Side-chain swaps in a nanobody against a cupin domain protein

The target was a cupin domain-containing protein from Bacillota, possibly one domain of a longer chain.

Target sequence: MTNPNRNFELFKVEVKPHCEYNSDGHAPKTQEYILVARGELTIQLATGKYVLKEGDSIHFDCYLPHIFINHLDTMLEFTDIIYYL

The binder was a 124-residue nanobody, numbered here sequentially rather than by an antibody scheme.

Starting sequence: QVQLQESGGGLVQTGGSLRLSCKASGRTSSIIAMAWSRQAPGKQREFVASIVFEDNTTYYSGSVKGRFTVSRDNAKETVYLQMNDLKPEDSAVYYCAAIVLIAEGRHISLKDYWGRGTQVTVSS

In silico complex, binder last:
């Protein structure tokens, strides 16, 4: 018996210095977890701006648009988990 | 827990205006922002507008920018959506959300509380 569906997607994300990545949000009933592995992540949500350093994490509903920004001169790396309810 | 109640929906002609309101009640002291989303039949829920409580910064989707205005009554934990120059494509159920920040050490959780929605119908 095989279940081909999974309830999450896991990404390792790299953002070059002074670059950004835009997300339009995801399907309803999805949640997003981010753990910063290297560098400093600035997240612009429609509900505020958050700065995460190495080892910091954030959890939010990913229904709303959000932007991931690297303001530093070094590479940013984070784990991004999209969890479907 | 936070409870939300939307009001102000209804039927309006193209080009008309409506004002929606959303009142938050319960444990409202941790609310950091409130937002409006909408869902038309057969479509996914989409972001409309939001306001950040700390500094009253506002955000708008491209489809409503210049026509809709979000505002806040700080004393009542109430936000409003003034919708001007309404179009048939604005017809949807409009949902209000309150976003609560929970910080535990190095982890931040943003928890969204949603209302039941209010119907807006724009006739041609």
């Amino acid at each position: 018996m095989t279940n081909p569906n999974r309830n999450f997607e896991l990404f390792k994300v790299e953002v070059k210095p002074h670059c950004e990545y835009n997300s339009d949000g995801h399907a309803p009933k999805t949640q997003e977890y981010i753990l910063v592995a290297r560098g400093e992540l600035t997240i612009q949500l429609a509900t505020g701006k958050y700065v995460l350093k190495e080892g910091d994490s954030i959890h939010f509903d990913c229904y709303l648009p959000h932007i991931f920004i690297n303001h530093l001169d070094t590479m940013l790396e984070f784990t991004d988990i999209i969890y479907y309810l | 827990q936070v409870q939300l109640q939307e009001s102000g929906g209804g039927l309006v002609q193209t080009g008309g205006s409506l004002r929606l309101s959303c009142k938050a009640s319960g444990r409202t002291s941790s609310i950091i922002a409130m937002a409006w989303s909408r869902q038309a039949p057969g479509k996914q829920r989409e972001f409309v507008a939001s306001i950040v409580f700390e500094d009253n910064t506002t955000y708008y989707s491209g489809s409503v920018k210049g026509r809709f205005t979000v505002s806040r009554d700080n004393a009542k934990e109430t936000v409003y959506l003034q919708m001007n120059d309404l179009k048939p494509e604005d017809s949807a159920v409009y949902y209000c959300a309150a976003i609560v920040l929970i910080a535990e050490g190095r982890h931040i959780s943003l928890k969204d509380y949603w209302g039941r929605g209010t119907q807006v119908t724009v006739s041609s």

The site lay mostly on the target's strands and loops from Gln44 to Pro65. All structures and outcomes below were computed, and none was measured. Each round altered the parent sequence, meaning the best design up to then, and was judged against it.

Round 1. Binder Arg106, in CDR3, was swapped to Asp. The arginine had formed a salt bridge with target Asp56, rested against Gly55 and hydrogen-bonded to the backbones of Glu54 and Ser57. The model suggested that this swap severely hindered recognition, and it gave no reliable complex. A negative charge facing Asp56 probably replaced attraction with repulsion.

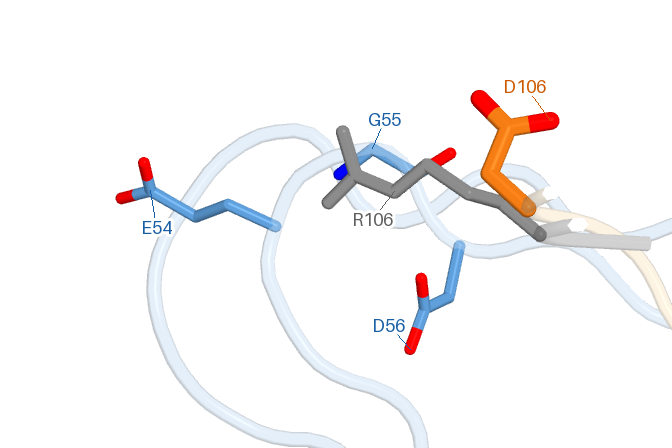
Binder Arg106 to Asp near target Glu54, Gly55 and Asp56, with the old side chain gray, the new one orange and target residues blue. Throughout, dashed lines are the polar contacts of just the one model drawn; the description keeps to bonds found in a majority of the models.

Round 2. The same Arg106, partner of target Asp56, was swapped to Tyr. Predicted binding suffered badly, and the nanobody could not be placed with confidence. Tyrosine is neutral, so losing the arginine's charge and reach seemed costly even without added repulsion.

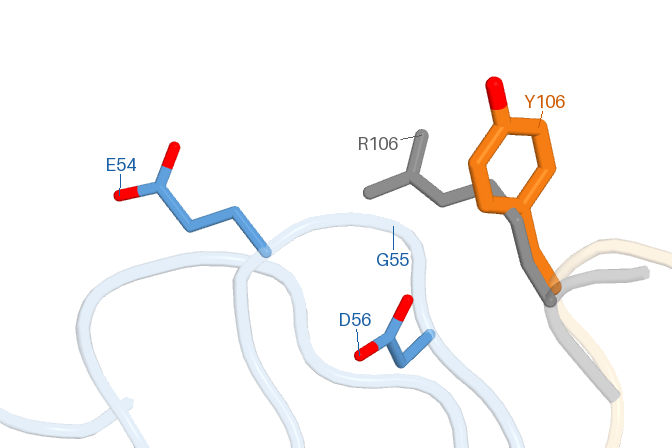
Binder Arg106 to Tyr near target Glu54, Gly55 and Asp56.

Round 3. Three swaps came together: Ala33 to Thr in CDR1, and Arg106 to Met and Ile108 to Thr in CDR3. Ala33 had touched target Thr47, and Arg106 had paired with Asp56. Ile108 had lain against target Ile58, its backbone bonded to Ser57 and His59. With these introduced, the modelled complex was far weaker and its geometry uncertain. The missing arginine was a plausible cause, though the other swaps may have contributed.

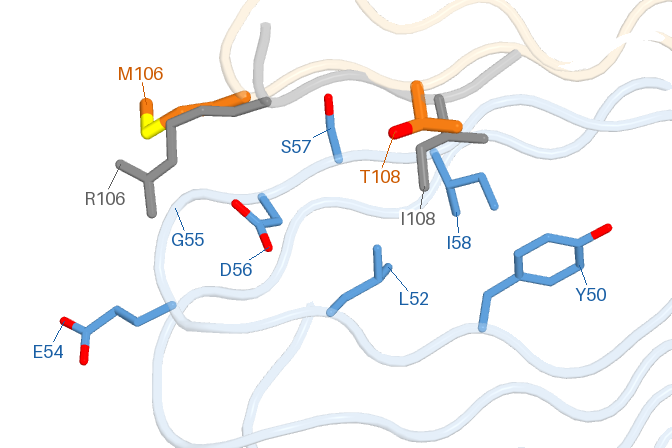
Binder Ile108 to Thr and Arg106 to Met near target Tyr50, Leu52 and Glu54 through Ile58.

Round 4. Ile32 to Leu in CDR1 was paired with Ser50 to Ala in CDR2. Ile32 had only grazed target Thr47 and Tyr50, while Ser50 had hydrogen-bonded to the backbone of target Ala46. In their presence, predicted binding appeared greatly diminished, with no dependable structure. Alanine lacks serine's hydroxyl, but the contacts did not clearly explain so large a loss.

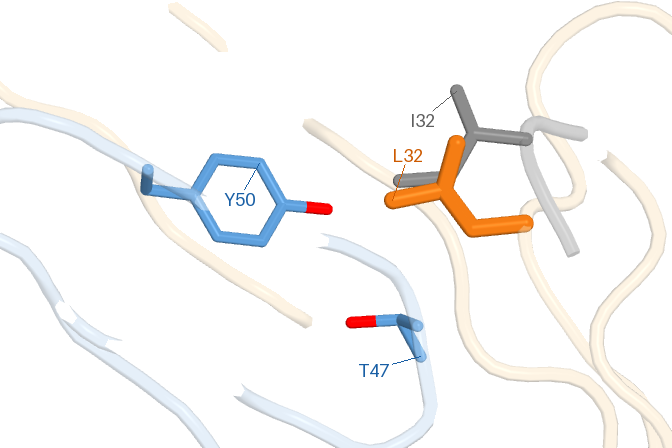
Binder Ile32 to Leu near target Thr47 and Tyr50.

Round 5. The swaps were Ala33 to His and, in CDR3, His107 to Tyr and Asp112 to Arg. Ala33 had met target Thr47. His107 had hydrogen-bonded to target Ser57 and lain along Ser57, Ile58 and His59, and Asp112 had sat against the like-charged target Asp61. The trio sharply weakened computed binding, leaving no trustworthy arrangement. All three side chains grew, so crowding was possible, and any benefit of a positive charge near Asp61 was hidden.

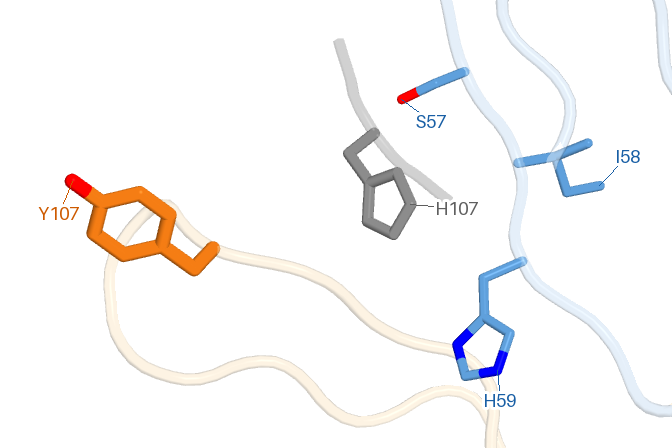
Binder His107 to Tyr, overlaid on the parent's pose, near target Ser57, Ile58 and His59.

Round 6. Ile108, which lay against target Ile58 and made backbone bonds to Ser57 and His59, was swapped to Leu. The complex was expected to form about as readily, and the parent sequence stayed. Leucine kept all these contacts, presumably because it is similarly hydrophobic and the hydrogen bonds needed only the main chain.

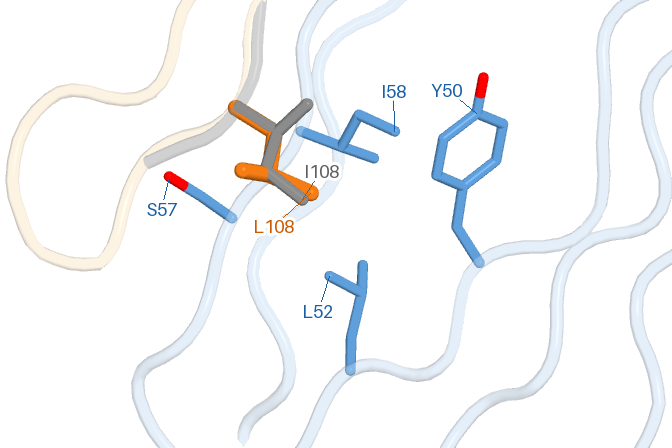
Binder Ile108 to Leu near target Tyr50, Leu52, Ser57 and Ile58.

Round 7. Arg106 to Glu, Ile108 to Thr and Asp112 to Asn altered the residues facing target Asp56, Ile58 and Asp61, respectively. The model suggested that recognition was strongly hindered, and it produced no convincing complex. An acid beside Asp56 was again the likeliest problem, although it was not isolated here.

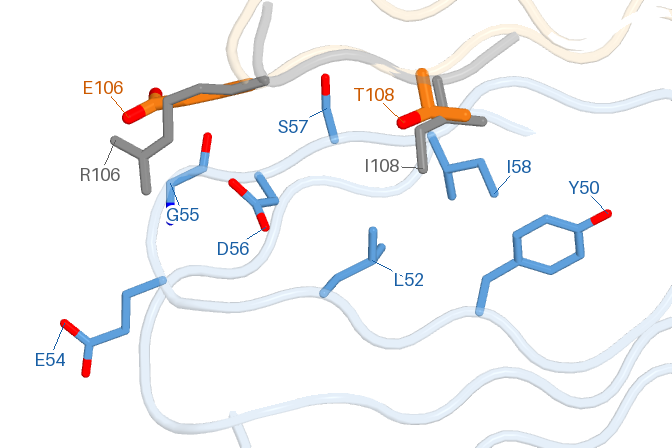
Binder Arg106 to Glu and Ile108 to Thr near target Tyr50, Leu52 and Glu54 through Ile58.

Round 8. Ile99 to Met and Leu110 to Met were both in CDR3. Ile99 had touched target Thr47. Leu110 had nestled among target Tyr50, Ile58 and Phe60, with a backbone bond to His59. Computed binding suffered heavily, and the binder's placement became unreliable. Flexible, unbranched methionine may have fitted one or both spots poorly despite being hydrophobic.

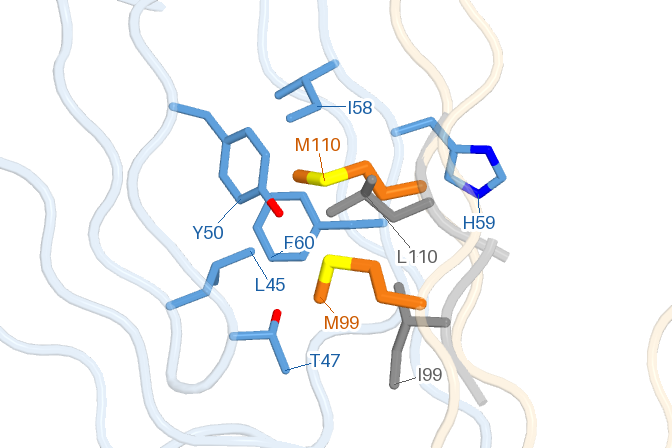
Binder Leu110 to Met and Ile99 to Met near target Leu45, Thr47, Tyr50, Ile58, His59 and Phe60.

Round 9. Ser109 in CDR3, which had only brushed target His59, was swapped to Glu. When it was introduced, the predicted complex was tighter. Glu109 lay against His59 and hydrogen-bonded to it, probably because the longer side chain brought an acceptor within reach of the ring. This variant became the parent sequence.

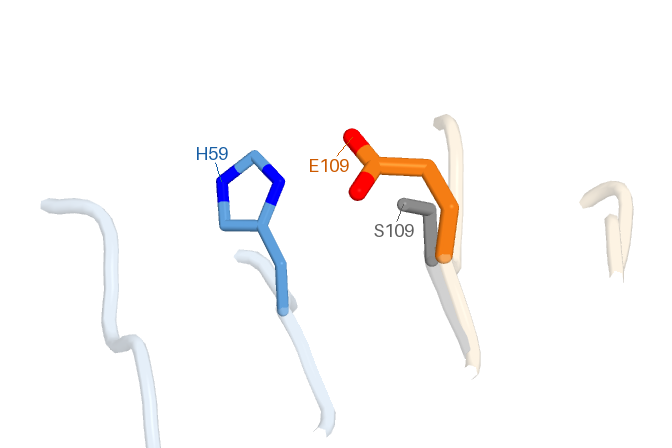
Binder Ser109 to Glu near target His59.

Round 10. Val52 in CDR2, which had rested on target Thr47, was swapped to Tyr. With tyrosine present, modelled binding appeared diminished. The ring touched target Gly48 instead of Thr47, suggesting that it was too large to sit where valine had.

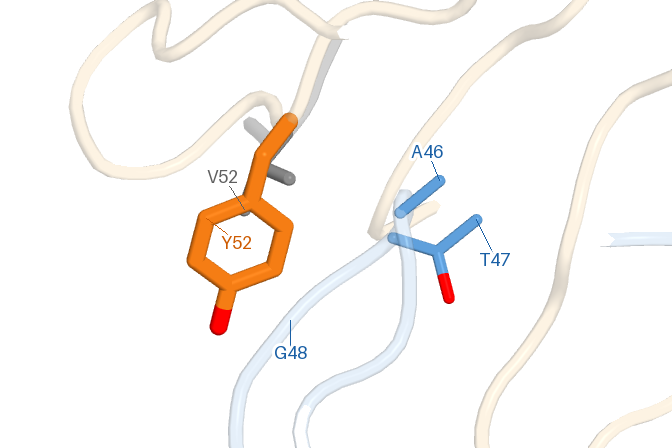
Binder Val52 to Tyr near target Ala46, Thr47 and Gly48.

Round 11. Asp112, close to the negative charge of target Asp61, was swapped to Asn. This left predicted binding essentially as it was, and the swap was not kept. Asn112 hydrogen-bonded to Asp61, and binder Ser37 gained a hydrogen bond to target Tyr63. The contacts did not explain the lack of improvement; perhaps the repulsion had cost little.

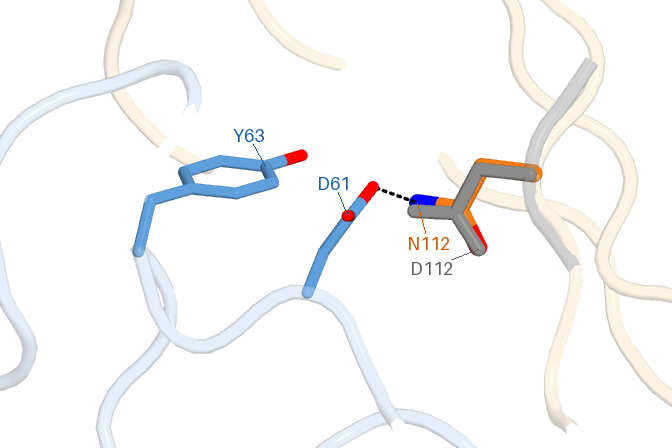
Binder Asp112 to Asn near target Asp61 and Tyr63.

Round 12. Ala33 to Gly was combined with Asp112 to Phe, changing the residues against target Thr47 and Asp61. The complex was expected to form less readily. Gly33 held no lasting contact, while Phe112 lay against target Asp61 and Leu64. Either the lost Thr47 contact or a nonpolar ring beside a carboxylate could have been responsible.

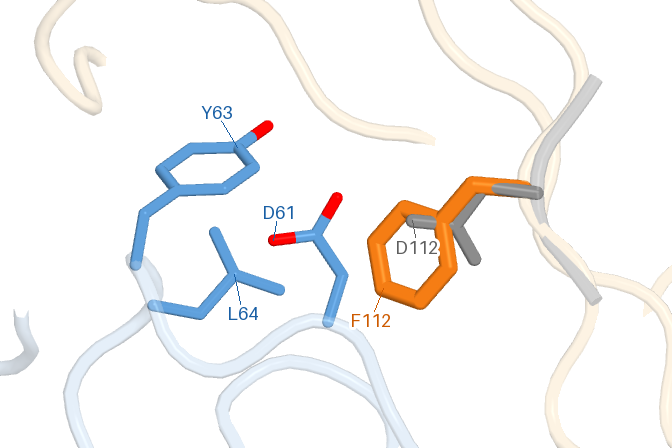
Binder Asp112 to Phe near target Asp61, Tyr63 and Leu64.

Round 13. Ile108, the neighbor of target Ile58, was swapped to Met. The model suggested little effect on recognition, so isoleucine stayed. Methionine kept the backbone bonds and the Ile58 contact and also reached target Tyr50 and Leu52. As with leucine, the exact hydrophobic shape seemed to matter little here.

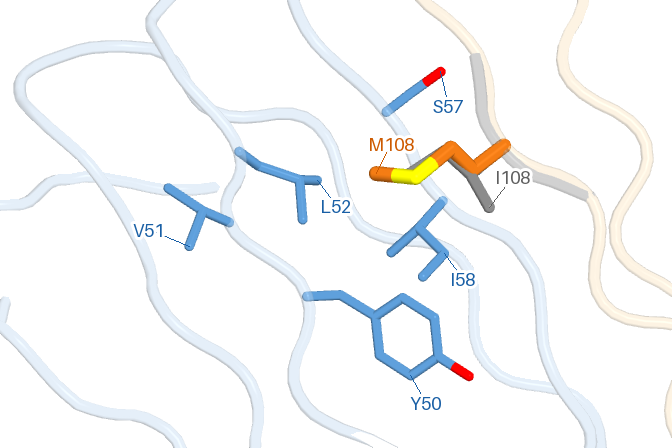
Binder Ile108 to Met near target Tyr50, Val51, Leu52, Ser57 and Ile58.

Round 14. The swaps were Ile32 to Asp, Ser50 to Gly and Asp112 to Phe. In this parent, Ile32 had leaned on target Tyr50, Ser50 had bonded to the Ala46 backbone, and Asp112 had faced Asp61. Predicted binding suffered greatly. Neither Asp32 nor Gly50 engaged the target consistently, and Phe112 again met Asp61 and Leu64. Binder Leu101 gained contact with target Tyr50, but binder Tyr59 lost its hydrogen bond to target Gln44. The losses probably added up, with no single swap clearly to blame.

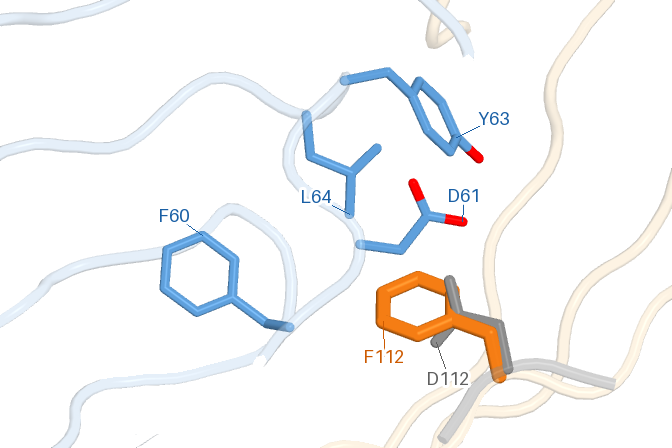
Binder Asp112 to Phe near target Phe60, Asp61, Tyr63 and Leu64.

Round 15. Ile32 to Asp was paired with Ala33 to Gly, replacing the residues against target Tyr50 and Thr47. With both introduced, the computed complex was tighter, and it became the parent sequence. Asp32 touched and hydrogen-bonded to target Tyr50, and Gly33 made a backbone bond with Thr47. Binder Val52 also reached target Gly48, and binder Ile108 reached Tyr50. Neither swap had made its new bond in earlier combinations, so they may have cooperated, with glycine letting the loop approach and position the aspartate.

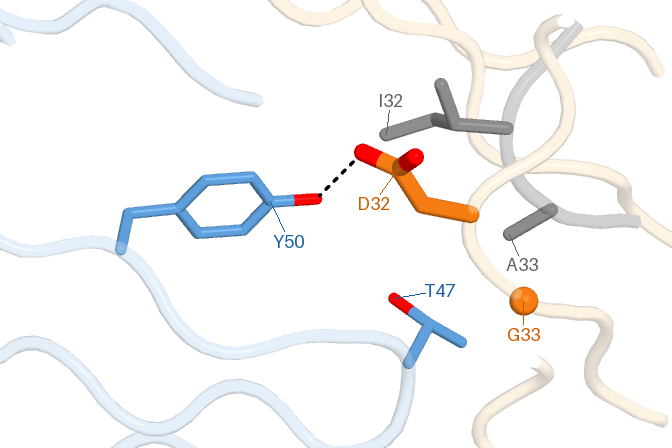
Binder Ile32 to Asp and Ala33 to Gly near target Thr47 and Tyr50.

Round 16. Gly33 to Gln accompanied Arg106 to Tyr. Gly33 had bonded to the target Thr47 backbone, and Arg106 had engaged Glu54 through Ser57. In their presence, predicted binding appeared diminished. The nanobody shifted, Gln33 hydrogen-bonded to target Tyr50 as Asp32 lost that bond, and Tyr106 kept only the backbone link to Ser57. In the binder's framework, Phe47 left target Leu64 and Pro65, while Ala35, Ser37 and Gln44 gained contacts with target Thr47, Ala46 and Pro65, respectively. These gains apparently could not offset the lost salt bridge and rearranged CDR1.

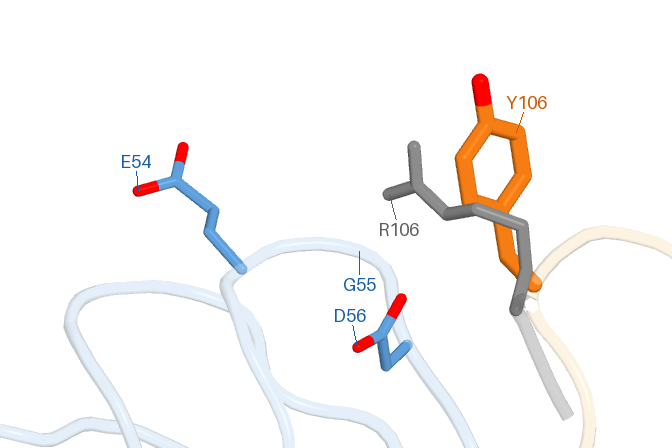
Binder Arg106 to Tyr near target Glu54, Gly55 and Asp56.

Round 17. Ser50 to Gly came with Leu101 to Pro and Ile102 to Leu in CDR3. Ser50 had touched target Ala46 and bonded to its backbone; the other two had made no persistent contact. The set strengthened modelled binding and was kept. Gly50 only skimmed Ala46, but neighboring binder Ile51 gained a backbone bond to it. Pro101 grazed target Tyr50, Leu102 stayed clear, and Ile108 lost its Tyr50 contact. Glycine may have allowed closer backbone approach, or proline may have steadied CDR3. Gly50 had also appeared in the much weaker round 14 variant, so any benefit likely depended on context.

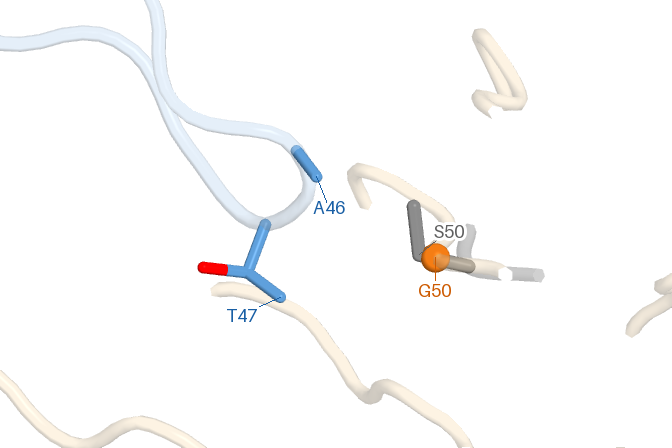
Binder Ser50 to Gly near target Ala46 and Thr47.

The round 17 design was the best overall, with a confidently modelled interface and far better predicted binding than the start. It carried Ile32 to Asp, Ala33 to Gly, Ser50 to Gly, Leu101 to Pro, Ile102 to Leu and Ser109 to Glu.

Final sequence: QVQLQESGGGLVQTGGSLRLSCKASGRTSSIDGMAWSRQAPGKQREFVAGIVFEDNTTYYSGSVKGRFTVSRDNAKETVYLQMNDLKPEDSAVYYCAAIVPLAEGRHIELKDYWGRGTQVTVSS

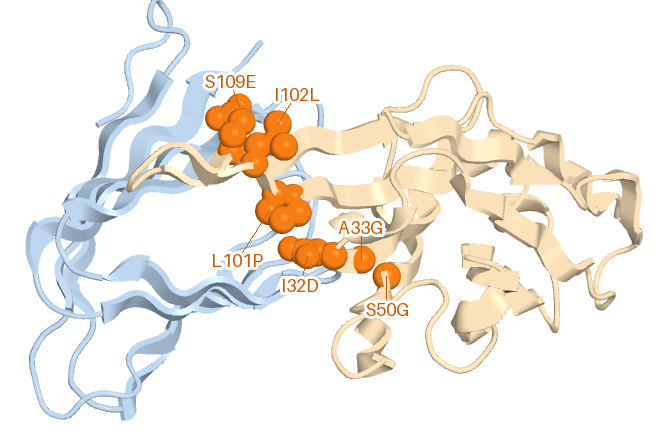
The final complex, with the target pale blue, the binder pale orange and side chains that differ from the start as orange spheres.

The predictions favored a CDR3 whose backbone paired with target Ser57 and His59. Along it, they favored Arg106 against target Asp56, a hydrophobic residue at 108 against Ile58, and Glu109 reaching His59. Binder His107 and Leu110, the latter among target Tyr50, Ile58 and Phe60, completed this stretch, though both were changed only in combinations.

Around target Ala46 to Tyr50, the predictions favored compact residues and backbone bonds: binder Gly33 together with Asp32, Val52, and Gly50 alongside its two companion swaps. Binder Ile99 rested on target Thr47, and binder Tyr59 bonded to target Gln44. The framework's Phe47 and Trp114, never varied, covered target Tyr63 to Pro65.

The clearest things to avoid were replacing Arg106 and putting a bulky ring at binder position 52. Larger residues at 33 and phenylalanine at 112 appeared only in poorer combinations, which made them suspect. Neutralizing Asp112 or adding contacts at 108 brought no predicted gain.